User: The target is a UspA domain-containing protein from Actinomycetota.

Target sequence: MLLATLGVPLDPAAMRFAVDAAVEAGRPLVVANVVELPPLPLSVILGYDQLEDAPETAETLAASAELARSLGVRVERLRVRSPRPVAALLEIAGELRPGLLVFGPESGRLSRRARRKAVRAITDNVACLVWLAG

Starting minibinder: GVELLADEPSLRVSAEVLGPGTLDLRIEVDDPDAEPNADGRRRRVPTDRFIFDSAAEREEWLRQLRAALAARARAQ

This is the structural model for those sequences.
């Protein structure tokens, strides 16, 4: 099972759905945060903190993983950086080949344009079942 | 293997190539609120996976990173 966000907090319903699905299937859960890679070299020199997960996002990632672990699910957290975050998410899904992809950005946290583009790319390219937050 | 890209008092950077466009980057920064690690330093150690379209894009990004770290070290 793959539970993913794009640098924003995970939707609580998406967290519950992904964890419940992993428990029911007896399968591992991967919790991924996929974030755009900032321009180099300035971001490395001046702003290392820009590579950190935003605190609120990090809290939801940790909460999702802890909930899964408390229910006996093997969980792996994955932090991903890419010049093309949605393309990287698709590559992760192709490599992991999960039975379910939960696209979990909390409602209103992505711009409407960004969400629409991500959803279109996921639905056009992902071969597994997809659950979309929001 | 793991390549050490920077080893300074406040910053340690290492990289491990995992595939054609994929690498893990470990960036260790001083964090006085963190638990001491094995060497006794208080550092936050995120492990990030970087995904590029190709090995060529990855290597160009790494070249720029090495140059930036070297310039930073000279400015210290």
């Amino acid at each position: 099972m793959l539970l993913a966000t794009l640098g924003v907090p995970l939707d609580p319903a998406a967290m519950r759905f992904a964890v419940d699905a992993a428990v029911e299937a007896g399968r591992p859960l991967v919790v991924a945060n996929v974030v755009e890679l900032p321009p180099l070299p300035l971001s490395v020199i001046l702003g290392y903190d820009q590579l950190e997960d935003a605190p609120e996002t990090a809290e939801t990632l940790a909460a999702s993983a802890e909930l899964a672990r408390s229910l006996g699910v093997r969980v792996e957290r994955l932090r991903v950086r890419s010049p093309r975050p949605v393309a990287a998410l698709l590559e992760i899904a192709g490599e992991l080949r999960p039975g379910l992809l939960v696209f979990g950005p909390e409602s209103g946290r992505l711009s409407r344009r960004a969400r629409r583009k991500a959803v279109r790319a996921i639905t056009d390219n992902v071969a597994c079942l997809v659950w979309l937050a929001g | 293997g793991v390549e050490l890209l920077a080893d300074e008092p406040s910053l340690r950077v290492s990289a491990e190539v995992l595939g054609p466009g994929t690498l893990d980057l470990r960036i260790e920064v001083d964090d006085p609120d963190a638990e001491p690690n094995a060497d006794g330093r208080r550092r936050r150690v995120p492990t990030d996976r970087f995904i590029f379209d190709s090995a060529a894009e990855r290597e160009e990004w790494l070249r720029q990173l090495r140059a930036a770290l070297a310039a930073r070290a000279r400015a210290q």

Every structure and binding outcome here comes from computation rather than experiment.

I'm tempted to skip D48E/W61F. Binder D48 forms a salt bridge with target R79, and W61 rests against target L37. Would I miss a better binder?

Expert: No, predicted binding declines, and no reliable placement emerges. Both edits keep the chemistry but change size, so fit may matter, though either could be responsible.

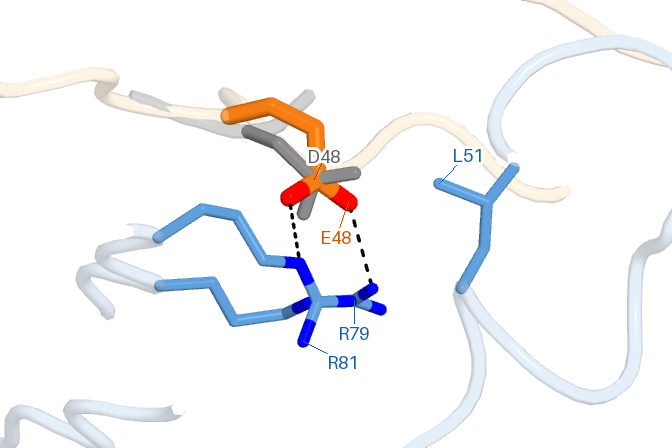
D48E near target L51, R79 and R81, with the old side chain gray, the new one orange and target residues blue. Dashes in these pictures mark polar contacts in a single prediction; the text counts only contacts that most of the models share.

User: Binder R49 makes backbone hydrogen bonds with target R79 and R81. Is R49Q a weaker or stronger partner?

Expert: Weaker, the predictions suggest, with an uncertain pose. Glutamine could make the same backbone bonds, so those contacts don't explain the decline.

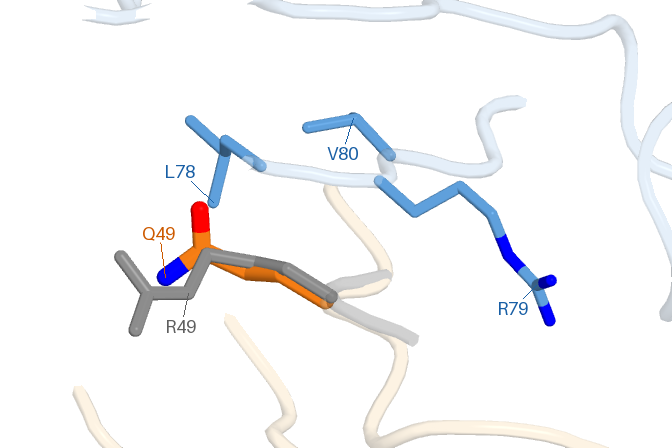
R49Q beside target L78, R79 and V80.

User: D48N removes the charge from the binder's salt bridge with target R79. Does the mutant become less sticky?

Expert: No, it is predicted to be stickier and becomes the current lead. N48 hydrogen-bonds to target R81 and the backbone of L51, and touches R79. An amide can both donate and accept hydrogen bonds, which probably suits this spot better than an acid.

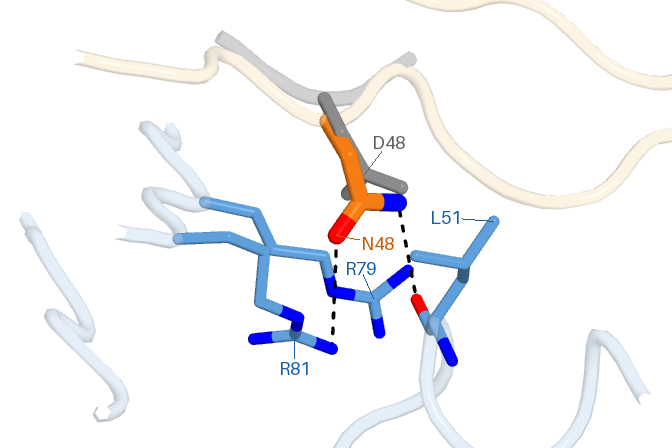
D48N among target L51, R79 and R81.

User: Binder I51 nestles among target V80, A88, E91 and I92, while its backbone bonds to R81 and S82. Does I51E undermine the current lead?

Expert: Yes, predicted binding falls sharply, leaving no dependable pose. Burying a charge in this mostly hydrophobic pocket, beside target E91, is probably costly.

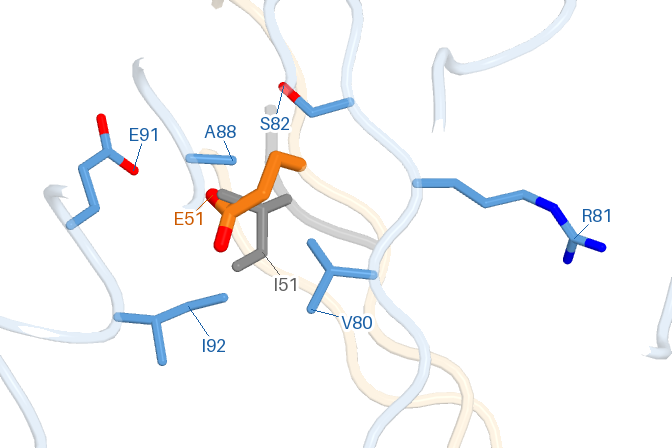
I51E with target V80, A88, E91 and I92.

User: Binder V29 leans on target Y48. Would passing over V29A cost me a better binder?

Expert: No, it is predicted to bind about the same, so the current lead stays. Alanine still reaches Y48, suggesting valine's extra bulk adds little.

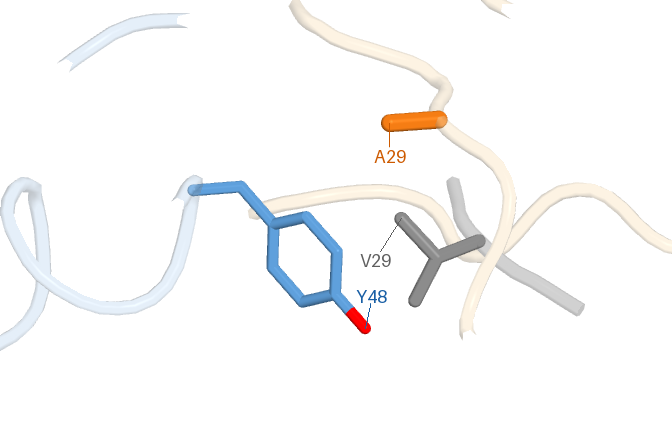
V29A next to target Y48.

User: Binder R43 hydrogen-bonds to target Y48 and forms a salt bridge with E52. Binder R49 touches target L78 besides making its backbone bonds. Is R43I/R49E weaker or stronger?

Expert: Much weaker, by prediction. I43 makes no lasting contact, while E49 keeps the backbone bonds but loses L78. Since R49Q also declined, arginine's side chain may matter at 49, though the two edits' effects can't be separated here.

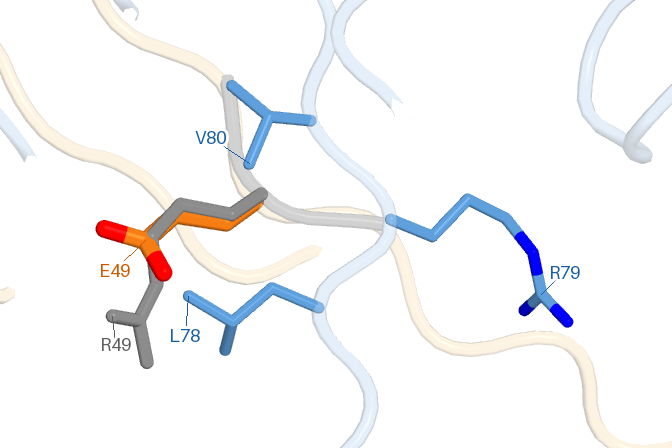
R49E beside target L78, R79 and V80.

User: I51N puts a neutral amide where the binder meets target V80, A88 and I92. Is it less sticky?

Expert: Yes, far less in the prediction, with no convincing placement. Together with I51E, this suggests the pocket disfavors polar groups, charged or not.

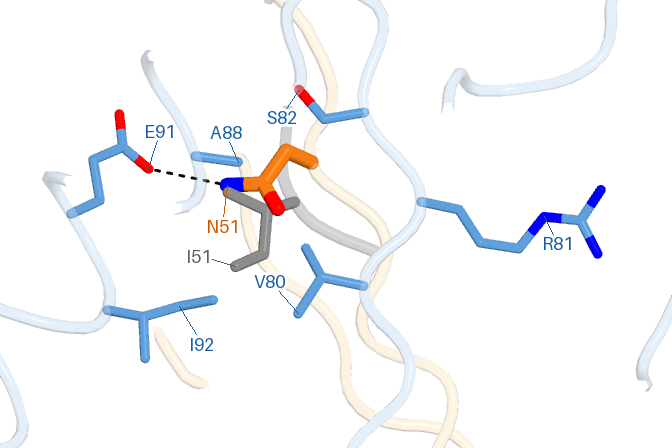
I51N with target V80, A88 and I92.

User: Binder N48 hydrogen-bonds to target L51 and R81, and D53 forms a salt bridge with target R84. Does N48E/D53E undermine that?

Expert: Yes, computed binding drops steeply and the pose is uncertain. Longer side chains may misalign these contacts. Both mutants carrying E48 fare poorly, but each includes another edit.

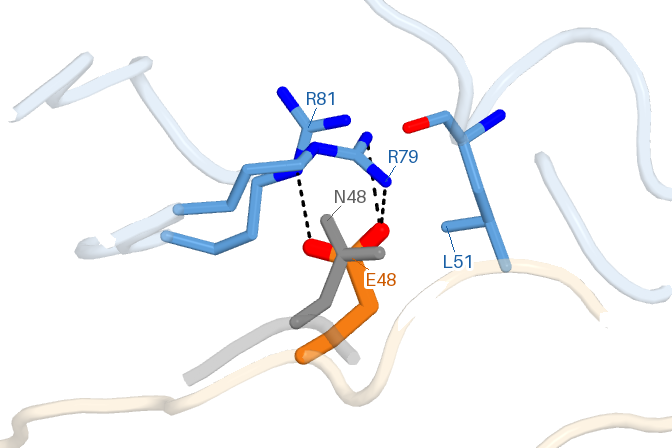
N48E near target L51, R79 and R81.

User: Binder F50 lies against target L37 and R81, and F52 against P83. If I set F50S/F52I aside, do I miss an improvement?

Expert: No, predicted binding is far worse, without a trustworthy pose. Shrinking both side chains probably strips away too much hydrophobic cover, though neither edit is tested alone.

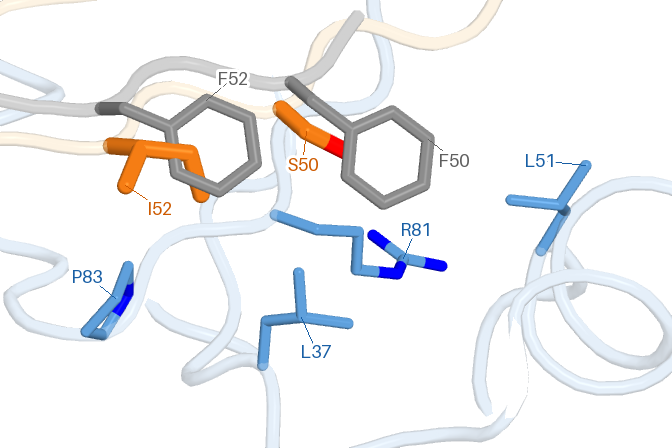
F50S/F52I with target L37, R81 and P83.

User: Binder L69, in the helix, has no consistent contact with the target. Is L69I weaker or stronger?

Expert: Stronger, the model suggests, so it joins D48N in the current lead. I69 only grazes target I45, too little to explain the gain.

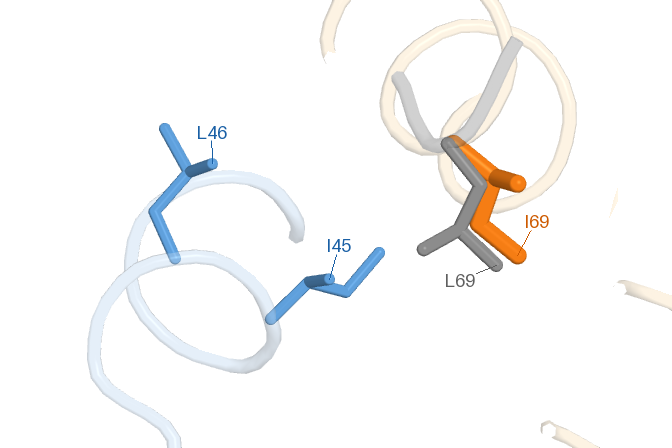
L69I near target I45 and L46.

User: Binder E57, also in the helix, forms a salt bridge with target R84. Does E57L reduce stickiness?

Expert: Yes, the predicted loss is large. L57 has no persistent contact, and binder N48 no longer rests against target R81. Leucine cannot offset R84's charge, which is the likely cause.

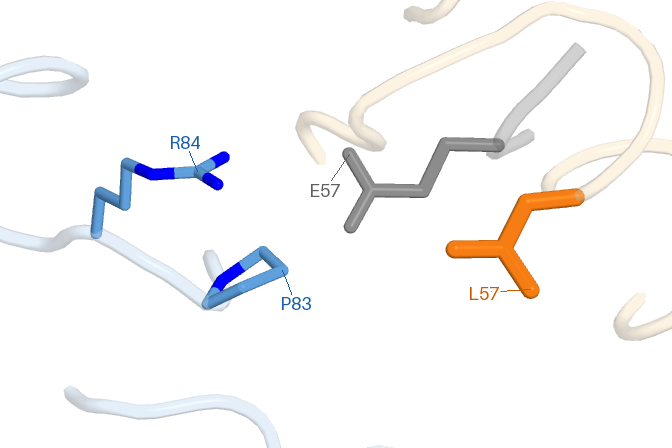
E57L near target P83 and R84.

User: Binder V29 touches target Y48, and binder P46 touches target R79. Does V29Q/P46L undermine the current lead?

Expert: No, it is predicted to build on it, and both edits carry forward. Q29 hydrogen-bonds to target Y48, while the new leucine contacts target Y48, L51 and R79. The pose shifts, and binder G1 and E3 gain backbone bonds to target V44. Any of these could contribute, so neither edit gets sole credit.

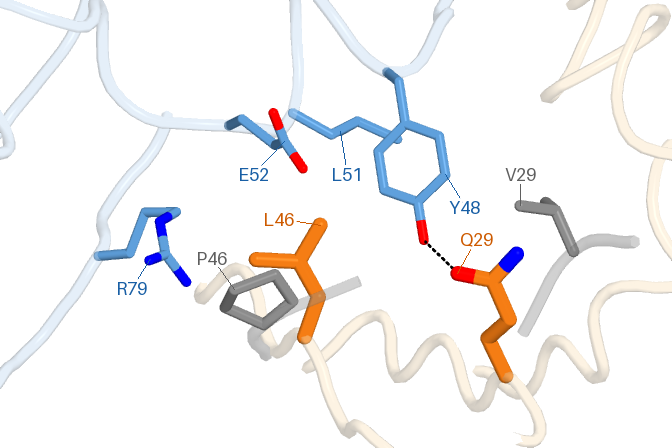
V29Q/P46L with target Y48, L51, E52 and R79.

User: Binder E3 now makes backbone bonds with target V44 and L46 and touches I45. Would leaving out E3I mean overlooking a better binder?

Expert: No, modelled binding declines greatly. I3 makes no stable contact, and binder G1, V2 and L4 lose contacts too. The edit seems to dislodge the first strand from the target.

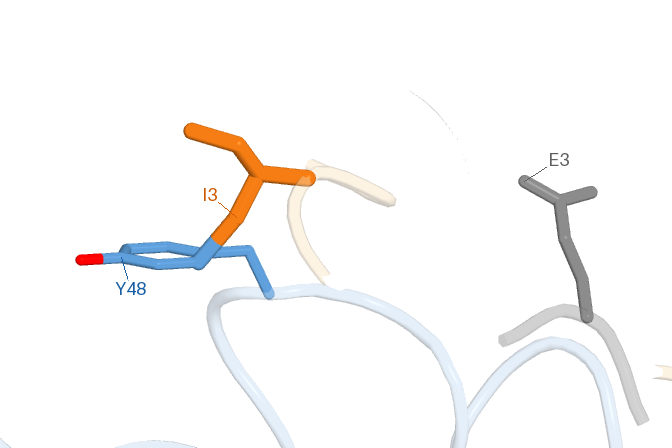
E3I, with the old binder laid onto the new pose and target Y48 drawn.

User: And E3M, at that same binder position alongside target V44 to L46: weaker or stronger?

Expert: Much weaker, according to the prediction. M3 makes its backbone bond with target S43 instead, and binder G1 and V2 again lose contacts. Both hydrophobic replacements appear to disturb this strand's placement, though backbone contacts don't reveal why glutamate is preferred.

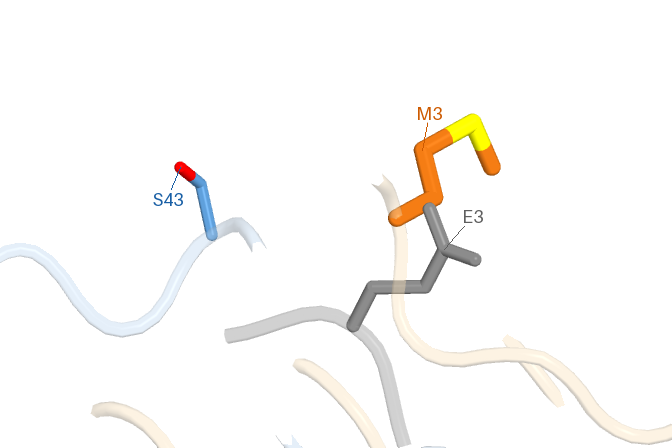
E3M, with the old binder laid onto the new pose and target S43 drawn.

User: Binder F50 currently contacts target L37, L46 and R81. Is F50L less sticky?

Expert: No, it is computed to be stickier and becomes the current lead. L50 touches only target R81, and binder I27 gains contact with target Y48. Binder G1, V2 and E3 lose contacts here too, so those are apparently dispensable. Leucine may let the binder settle differently, but the contacts don't clearly explain the gain.

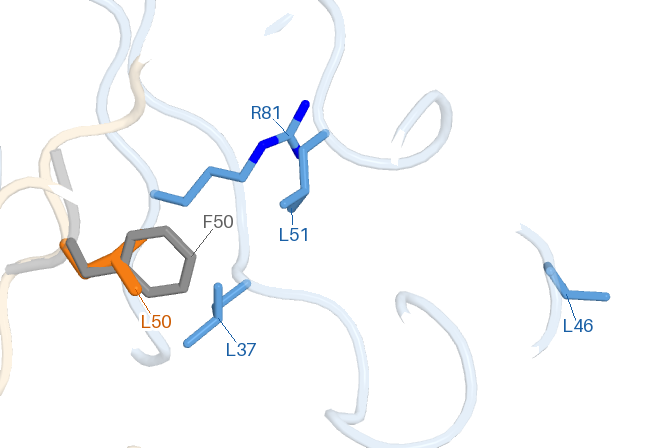
F50L with target L37, L46, L51 and R81.

User: Binder R72, in the helix, just brushes target I45. Does R72Q undermine the current lead?

Expert: No, predicted binding keeps pace, and the edit isn't carried forward. Q72 rests against target I45 and L46, apparently with no net benefit.

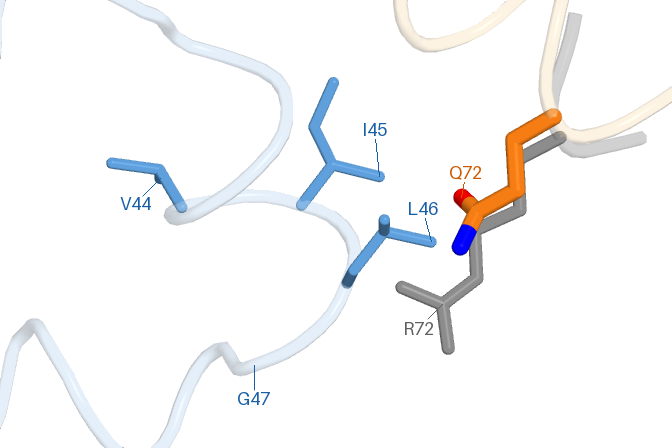
R72Q beside target V44, I45, L46 and G47.

User: Which design comes out best overall?

Expert: V29Q/P46L/D48N/F50L/L69I, which is predicted to bind far better than the start, with a confidently modelled interface.

Final sequence: GVELLADEPSLRVSAEVLGPGTLDLRIEQDDPDAEPNADGRRRRVLTNRLIFDSAAEREEWLRQLRAAIAARARAQ

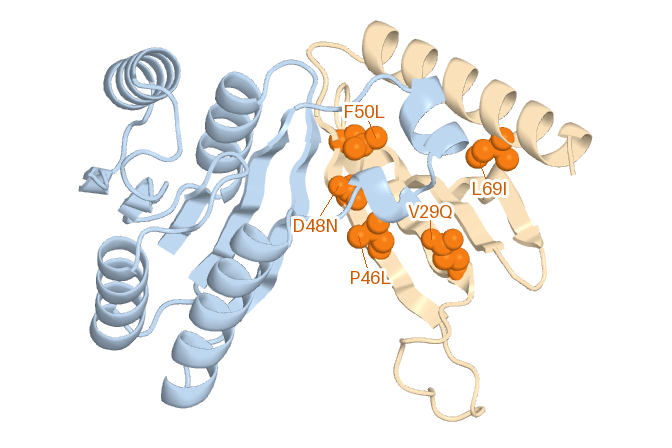
The whole final complex, with the target pale blue, the binder pale orange and side chains that differ from the start as orange spheres.

User: So what does this target want from a binder?

Expert: The predictions favor a binder strand paired with the target's strand, through backbone bonds from binder R49 and I51 to target R79 and R81. Binder position 51 needs a hydrophobic side chain for the pocket at target V80, A88 and I92. Along that binder strand, the favored residues are asparagine at 48, arginine at 49 and leucine at 50, with leucine at 46 supported only alongside Q29.

Around this core, acidic binder residues at 53 and 57 meet target R84, while binder F52 and W61 cover target P83, L37 and L40. Isoleucine is favored at binder position 69 for unclear reasons, and 29 and 72 tolerate some change.

The predictions argue against polar residues at binder position 51, removing the acid at 57, replacing R49 and putting hydrophobic residues at 3. Glutamate at 48 and shrinking 50 and 52 together also look unfavorable, though that evidence comes only from paired edits.